The target was a sensor histidine kinase from the Rhizobium/Agrobacterium group, possibly a single domain of the full protein.

Target sequence: MTDRRRHDAETDFILAEMRHRIKNLSAVIQSVVKNIRTEDPTLIDFKEGILGRIATAFRGQEIAASGVASDLEQLVRDAVGQTVSERLACAGPPTDISASKVSPVSMIFHELGTNAVKHGAASVESGRIDVTWEMVDDPGERRLLVCHWQEAGGPRVNRPSGTGYGSDLIQGLASHIRGQADLRYPPDGFTATIRIPL

The binder was an 80-residue minibinder with the starting sequence: SKRREALRLALKIAEIIVKFGDEFELGLGDYDFKVLRIALENAPSAEELIEELREVAEELGIPEEVVEYVIKNVRKIAEQ

Structure prediction before any mutation:
């Protein structure tokens, strides 16, 4: 009993120190990137993309260090940003995302939202985005969260060539949490299916 | 110049990657690679870009470990 209470108190202290470290590192890293000056439009775009990625990753890690489970819909809406969130329709069962998956899940949807603004449905007024999800139970396997990202009403979709920033990242982030990302580029709307073992 | 601006950005991204990248899984390597490609496309040669890179790194006080990381990536891009 006494050892378990001491262990719990030590764990809480370590988690609080991790949150402080994460916050300080985020502030330092963002300051370093913001102080890089450039007038070139392409480099400005890269700089803004880097800052957005850093902010999303560290925010996800701060939430994870708090120990509070996060609602999937809220994570998605926060990650895609206000403009995309306003044209986003979400449907699925209430789903909590464990602390260890908050940052990579947030980054996946951040990249999807960024692509939608730059190349997809969120680049035009008529564009819409639907995000739906379900839980799939396999015998002897972890529960699987399957998310569907569907764009419609946007410009004609072309498979990215050399300047499609973030698509390799989306697949890598999914793989990192033992999931999968399937990205499709039908002309009438980009789609992504994200499979995440919970 | 666009080349020197790209070199400054690439060196600072690389500094973040070397110091913090693996610990927090920031995924910044793709951006750094793309920025270096812009620098190389705007340079007479990879060797001249590397010379300029060392000059910019000295001006910024970039650690040698980070400089060698970036040079390795410049050479990798040039071999493509």
């Amino acid at each position: 009993m006494t050892d378990r209470r001491r262990h719990d108190a030590e764990t809480d202290f370590i988690l609080a120190e991790m949150r402080h470290r994460i916050k300080n590192l985020s502030a330092v890293i963002q300051s370093v990137v913001k102080n890089i000056r450039t007038e070139d439009p392409t480099l400005i775009d890269f700089k803004e993309g880097i800052l957005g990625r850093i902010a999303t990753a560290f925010r996800g890690q701060e939430i994870a260090a708090s120990g509070v489970a996060s609602d999937l819909e809220q994570l998605v809406r926060d990650a895609v940003g206000q403009t995309v969130s306003e044209r986003l329709a979400c449907a699925g069962p209430p789903t909590d995302i464990s602390a260890s998956k908050v940052s990579p899940v947030s980054m996946i949807f951040h990249e999807l939202g960024t692509n939608a603004v730059k190349h997809g449905a969120a680049s035009v007024e008529s564009g819409r985005i639907d995000v739906t999800w379900e839980m799939v139970d396999d015998p002897g396997e972890r529960r699987l969260l399957v998310c569907h990202w569907q764009e419609a009403g946007g410009p004609r979709v072309n498979r990215p060539s050399g300047t499609g920033y973030g698509s390799d990242l989306i697949q890598g982030l999914a793989s990192h949490i033992r999931g999968q990302a399937d990205l499709r580029y039908p002309p009438d709307g980009f789609t992504a299916t994200i499979r995440i073992p919970l | 110049s666009k080349r020197r601006e790209a070199l400054r950005l690439a060196l600072k991204i690389a500094e973040i990657i070397v110091k913090f990248g693996d610990e927090f899984e920031l995924g910044l390597g793709d951006y750094d690679f793309k920025v270096l490609r812009i620098a190389l496309e705007n340079a007479p040669s990879a060797e001249e870009l590397i010379e300029e890179l060392r000059e910019v790194a000295e001006e910024l006080g970039i650690p040698e470990e980070v400089v060698e990381y970036v040079i390795k990536n410049v050479r990798k891009i040039a071999e493509q």

The site was a largely helical surface, with nonpolar target residues such as Ile29, Phe46, Ile50 and Phe58 alongside charged ones such as Asp40 and Arg53. The binder met it with its first two helices. All structures and changes in binding were computed, and none was confirmed by experiment. Each variant was made by mutating the best binder so far, called the parent, and was compared with it.

## Variant 1: positions 9, 23 and 35

After mutation of leucine 9 to glutamine, glutamate 23 to lysine and valine 35 to serine, the binder showed a large predicted loss of affinity. Leu9 had packed against target Ile36 and Val35 against target Phe46, while Glu23 had no steady partner. The variant could not be placed reliably. Making two nonpolar contacts polar was a plausible cause, although no single mutation could be blamed.

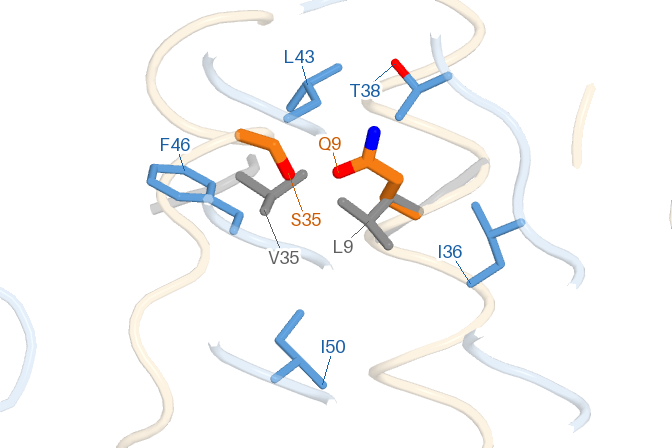
Leucine 9 to glutamine and valine 35 to serine, overlaid on the parent's pose near target Ile36 and Phe46, with old side chains gray, new ones orange and target residues blue. Here and below, any dashes link polar atoms that lie close in one sampled model; the discussion ignores those that don't recur across predictions.

## Variant 2: positions 2 and 12

Mutating lysine 2 to arginine and lysine 12 to tyrosine was flagged as probably neutral for predicted affinity. Arg2 preserved the salt bridge to target Asp40. Tyr12 kept the contact with target Ile36 and added Val32, but binder Leu26 lost target Phe58, perhaps offsetting this. The parent was retained.

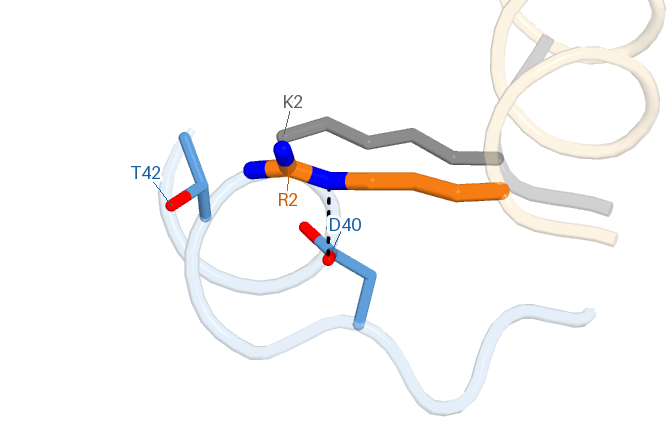
Lysine 2 to arginine, with target Asp40 and Thr42.

## Variant 3: position 20

With phenylalanine 20 changed to glutamine, predicted affinity stayed about where it was. The ring had rested on target Leu25 and Ile29, whereas glutamine only grazed Val28, and binder Leu26 again left target Phe58. The aromatic packing appeared dispensable, but the mutation was not kept.

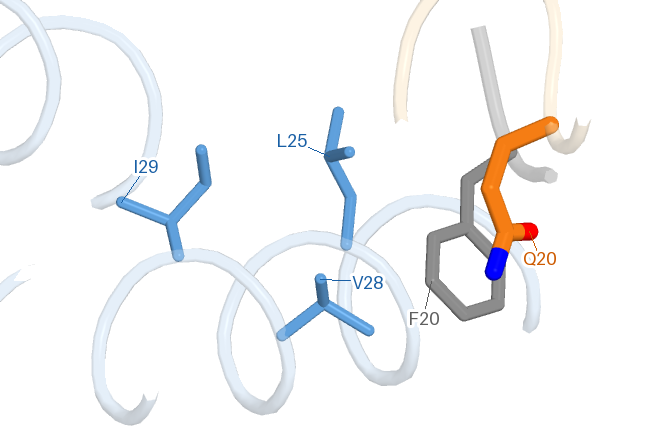
Phenylalanine 20 to glutamine, with target Leu25, Val28 and Ile29.

## Variant 4: positions 2 and 8

After mutation of lysine 2 to tryptophan and arginine 8 to aspartate, predicted affinity was lower than the parent's. Lys2 had paired with target Asp40, and Arg8 had only brushed target Arg37. No dependable pose emerged. Tryptophan cannot form a salt bridge, which may have mattered, but the charge reversal at position 8 could also have contributed.

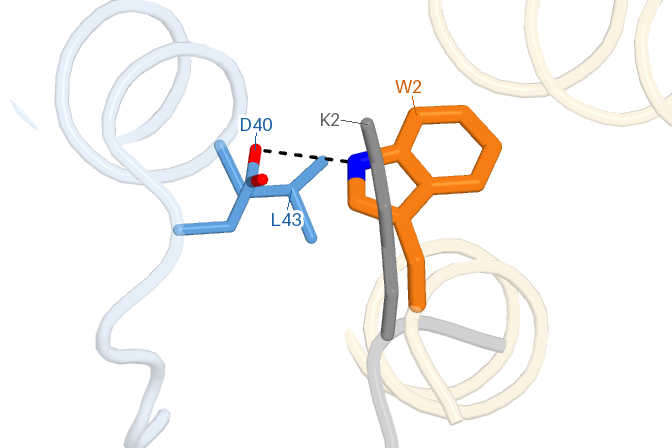
Lysine 2 to tryptophan, with target Asp40 and Leu43.

## Variant 5: position 5

Glutamate 5 to histidine was flagged for a predicted loss of affinity. Glu5 had packed against and hydrogen-bonded to Thr38 in a target loop, and the variant's placement was uncertain. The shorter, stiffer histidine probably could not reproduce that bond.

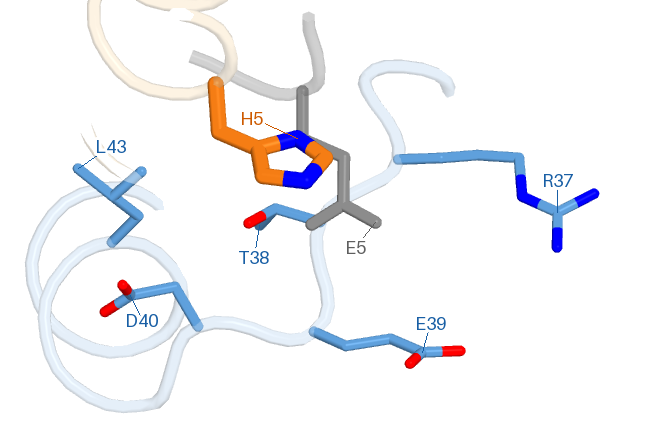
Glutamate 5 to histidine, with target Arg37, Thr38 and Asp40.

## Variant 6: positions 2 and 20

With lysine 2 and phenylalanine 20 both changed to arginine, predicted affinity rose. Arg2 maintained the salt bridge to target Asp40, while Arg20 gave up the ring's packing and scarcely reached target Leu25. Binder Ile38 gained a contact with target Thr42. These small shifts did not clearly explain the gain, and both mutations passed into the new parent.

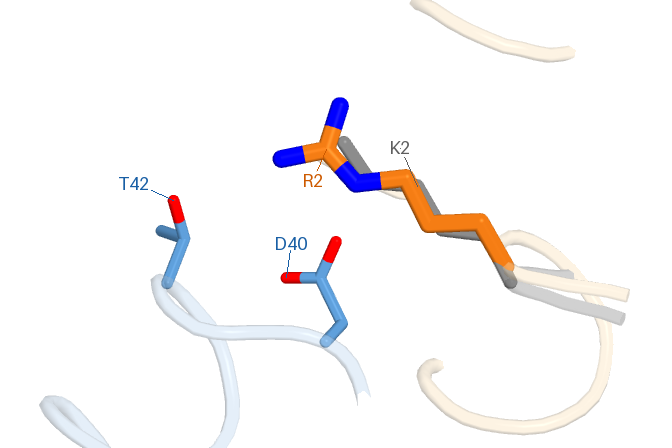
Lysine 2 to arginine, shown beside target Asp40 and Thr42.

## Variant 7: position 31

After mutation of tyrosine 31 to tryptophan, the model showed a large loss of affinity. Tyr31, on the second helix, had lain against target Phe46, Gly49, Ile50 and Arg53. Tryptophan kept only Ile50, and the backbone hydrogen bond from binder Gly27 to target Arg53 disappeared. A glycine in a helix leaves a shallow hollow, and the one at target Gly49 apparently suited tyrosine better than the larger indole.

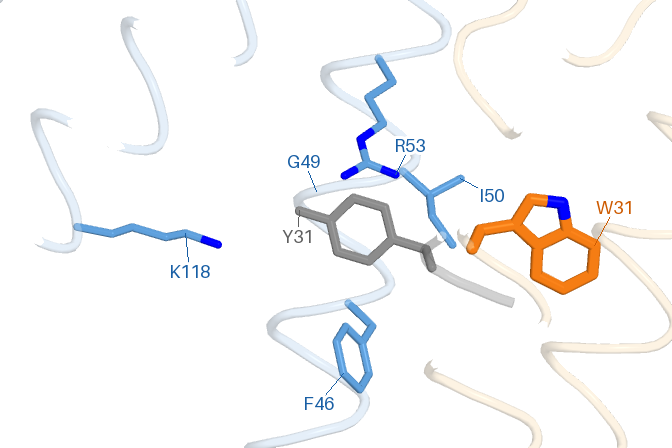
Tyrosine 31 to tryptophan, with target Phe46, Gly49, Ile50 and Arg53.

## Variant 8: positions 28 and 31

Changing both leucine 28 and tyrosine 31 to glutamine was flagged for a large predicted loss. In this parent, Leu28 lightly touched target Ile50, Arg53 and Ile54, next to the broad contact made by Tyr31. The variant had no reliable pose. Flexible amides were probably poor substitutes on this mostly nonpolar patch, though their effects were not separated.

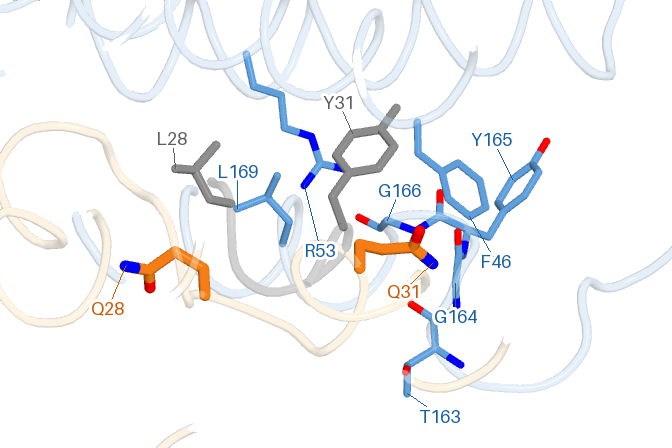
Leucine 28 and tyrosine 31 to glutamine, overlaid on the parent's pose near target Phe46, Arg53 and Tyr165.

## Variant 9: position 6

With alanine 6 changed to valine, predicted affinity fell sharply. Both residues packed against target Leu43. Binder Arg20 gained target Ile29, and binder Ile38 lost target Thr42, hardly enough to explain so large a drop. Valine is bulkier and less favorable in a helix than alanine, so it may have strained a close fit.

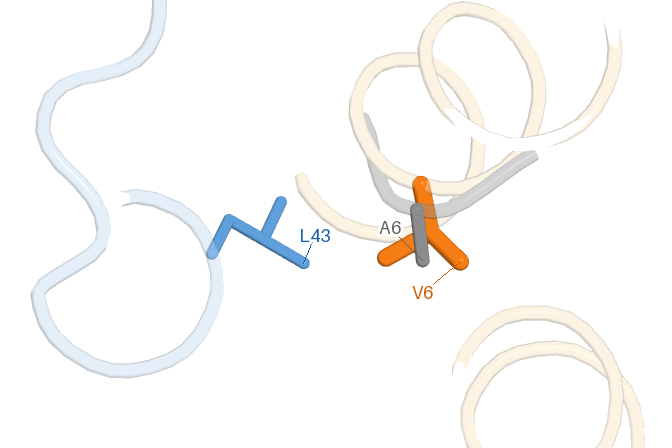
Alanine 6 to valine, with target Leu43.

## Variant 10: position 23

After mutation of glutamate 23 to phenylalanine, the binder showed a predicted gain over the parent. Glutamate had made no consistent contact, but the ring packed against target Ser103, Met107, Leu173 and His176. Binder Leu9 also reached target Ile50, while binder Glu25 lost its hydrogen bond to target His176. Covering a new, partly nonpolar patch seemed to outweigh that loss, and Phe23 was carried forward.

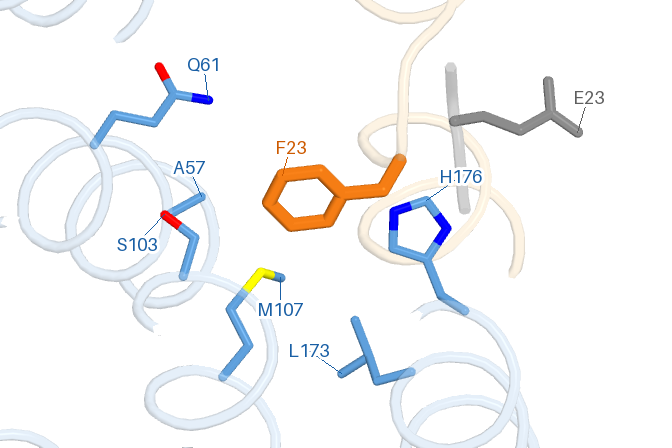
Glutamate 23 to phenylalanine, with the old binder overlaid on the new pose near target Ser103, Met107, Leu173 and His176.

## Variant 11: position 28

Leucine 28 to methionine was flagged for a predicted decline in affinity. Both side chains packed against target Ile50 and Ile54. Binder Phe24 gained target Ile29 and binder Leu26 gained target Leu173, while binder Leu9 lost target Ile50. The contacts gave no clear explanation, though the more flexible methionine may have cost more to hold in place.

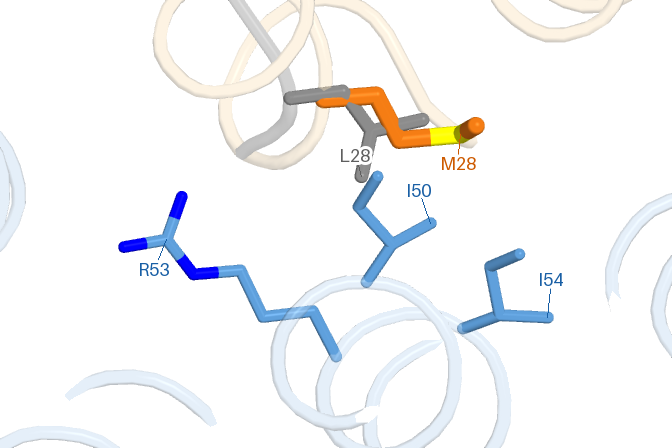
Leucine 28 to methionine, with target Ile50, Arg53 and Ile54.

## Variant 12: position 16

With isoleucine 16 changed to tyrosine, predicted affinity fell steeply. Ile16 had packed from the first helix onto target Ile29, and the variant could not be docked with confidence. A long ring ending in a hydroxyl was probably too large or too polar for that space.

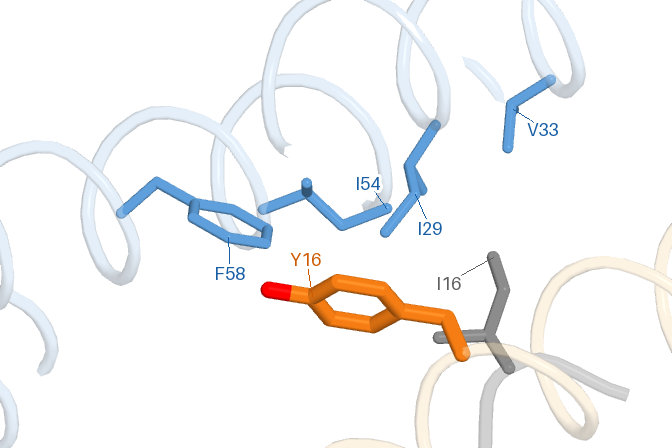
Isoleucine 16 to tyrosine, with target Ile29, Val33, Ile54 and Phe58.

## Variant 13: position 27

After mutation of glycine 27 to isoleucine, predicted affinity exceeded the parent's. The backbone hydrogen bond to target Arg53 survived, and the new side chain packed against target Met107. Neighboring binder Leu26 gained target Leu169 and Leu173. Isoleucine seemed to fill space that glycine had left empty, extending the nonpolar contact beside Phe23. This variant became the parent.

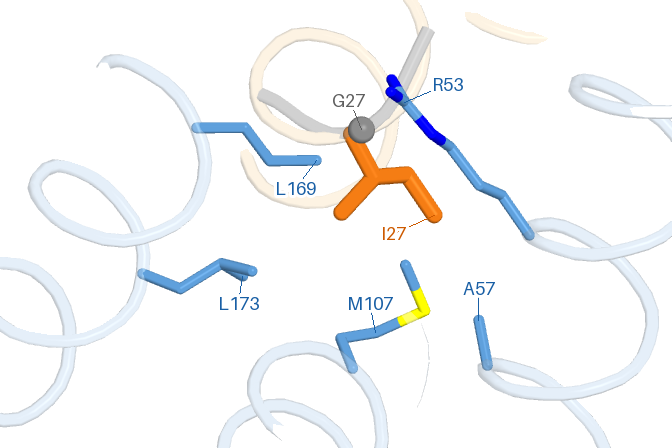
Glycine 27 to isoleucine, with target Arg53, Met107, Leu169 and Leu173.

## Variant 14: position 13

Isoleucine 13 to aspartate was flagged for a large predicted loss of affinity. Ile13 had packed against target Ile50, and the variant yielded no trustworthy pose. Burying a carboxylate against hydrocarbon strips away its water without supplying a partner, which was the likely penalty here.

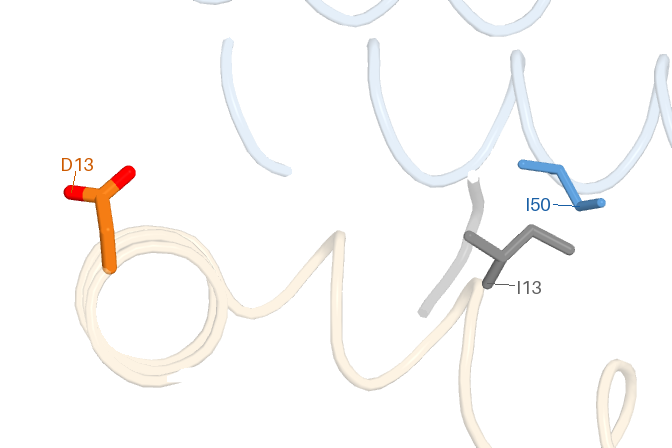
Isoleucine 13 to aspartate, overlaid on the parent's pose beside target Ile50.

## Variant 15: position 31

With tyrosine 31 changed to arginine, predicted affinity fell. Arginine still packed against target Ile50 and Arg53, but lost Phe46 and Gly49 and brought its positive charge close to that of Arg53. Repulsion probably compounded the poorer packing. Like tryptophan, it failed to cover the surface that tyrosine had covered.

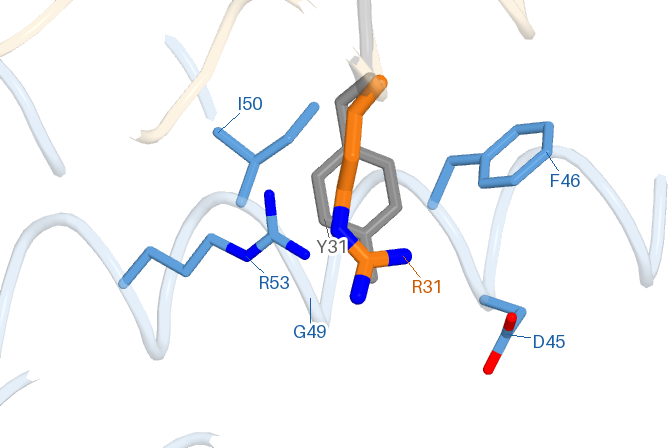
Tyrosine 31 to arginine, with target Phe46, Gly49, Ile50 and Arg53.

## Variant 16: positions 13, 15 and 20

After mutation of isoleucine 13 to valine, glutamate 15 to glutamine and arginine 20 to glutamine, the binder showed a predicted gain. Val13 preserved the nonpolar contact with target Ile50, and position 15 remained without a steady partner. Gln20 settled against target Ile29, where arginine had only skimmed the surface, and binder Ile38 gained target Leu43. The fit may have tightened, but no one mutation could be credited. All three were kept.

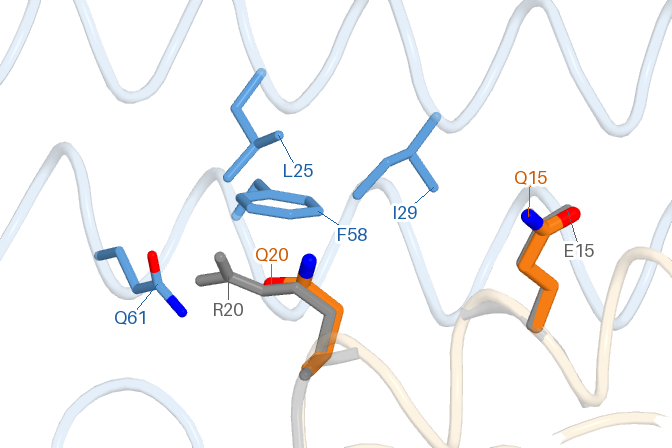
Arginine 20 and glutamate 15 to glutamine, with target Leu25, Ile29, Phe58 and Gln61.

## Variant 17: position 35

Valine 35 to isoleucine was flagged as making little difference to predicted affinity. Isoleucine kept target Phe46 and added Leu43, and binder Leu28 gained target Arg53. However, binder Ile38 lost target Leu43 and binder Leu9 lost target Ile50. Contacts seemed merely to have been redistributed, and the parent was retained.

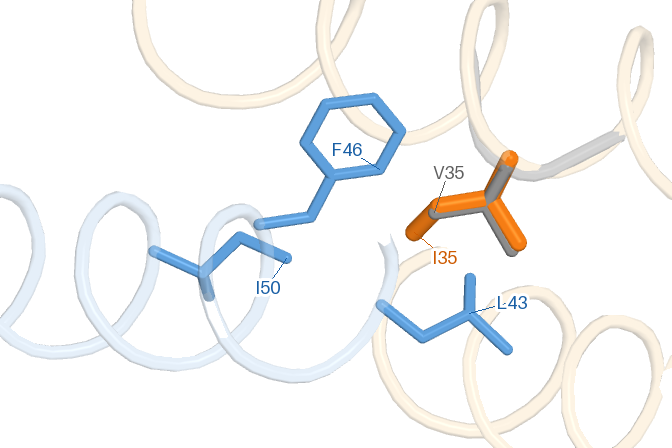
Valine 35 to isoleucine, with target Leu43, Phe46 and Ile50.

## The final design

The best design was variant 16, which had a confidently modelled interface and much higher predicted affinity than the starting binder. It differed from the start at Arg2, Val13, Gln15, Gln20, Phe23 and Ile27.

Final sequence: SRRREALRLALKVAQIIVKQGDFFELILGDYDFKVLRIALENAPSAEELIEELREVAEELGIPEEVVEYVIKNVRKIAEQ

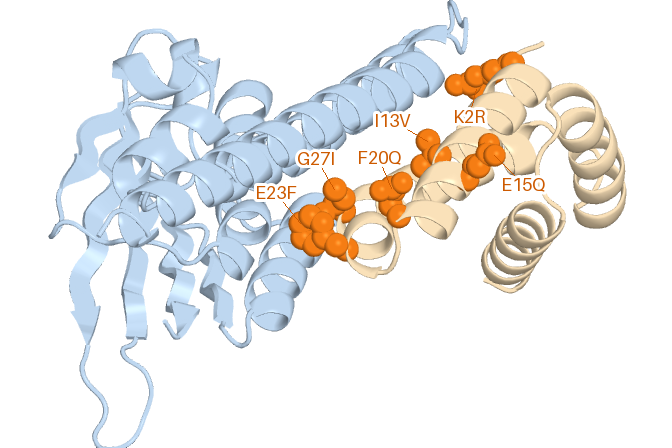
The final complex, with the target pale blue, the binder pale orange and side chains that differ from the start as orange spheres.

## What the target favored

The predictions favored a closely fitted nonpolar center. Binder position 31 preferred tyrosine against target Phe46, Gly49, Ile50 and Arg53. Around it, they favored valine or isoleucine at binder positions 13 and 35, isoleucine at 16, leucine at 28 and a small alanine at 6. The clearest single gains came from adding hydrophobic side chains, phenylalanine at 23 and isoleucine at 27, toward the target surface bearing Met107 and Leu173.

Among polar contacts, the models favored binder Glu5 opposite target Thr38 and, less certainly, a positive residue at position 2 opposite target Asp40. The final model also held target Arg53 through the backbone of binder Ile27 and a salt bridge from binder Asp30. Binder position 20 was tolerant and needed no ring.

The predictions argued against extra bulk at binder positions 6, 16 and 31, a negative charge against target Ile50 and a positive one beside target Arg53. Polar replacements at binder positions 9, 28 and 35 also looked unfavorable, although these were tested only in combination with other mutations.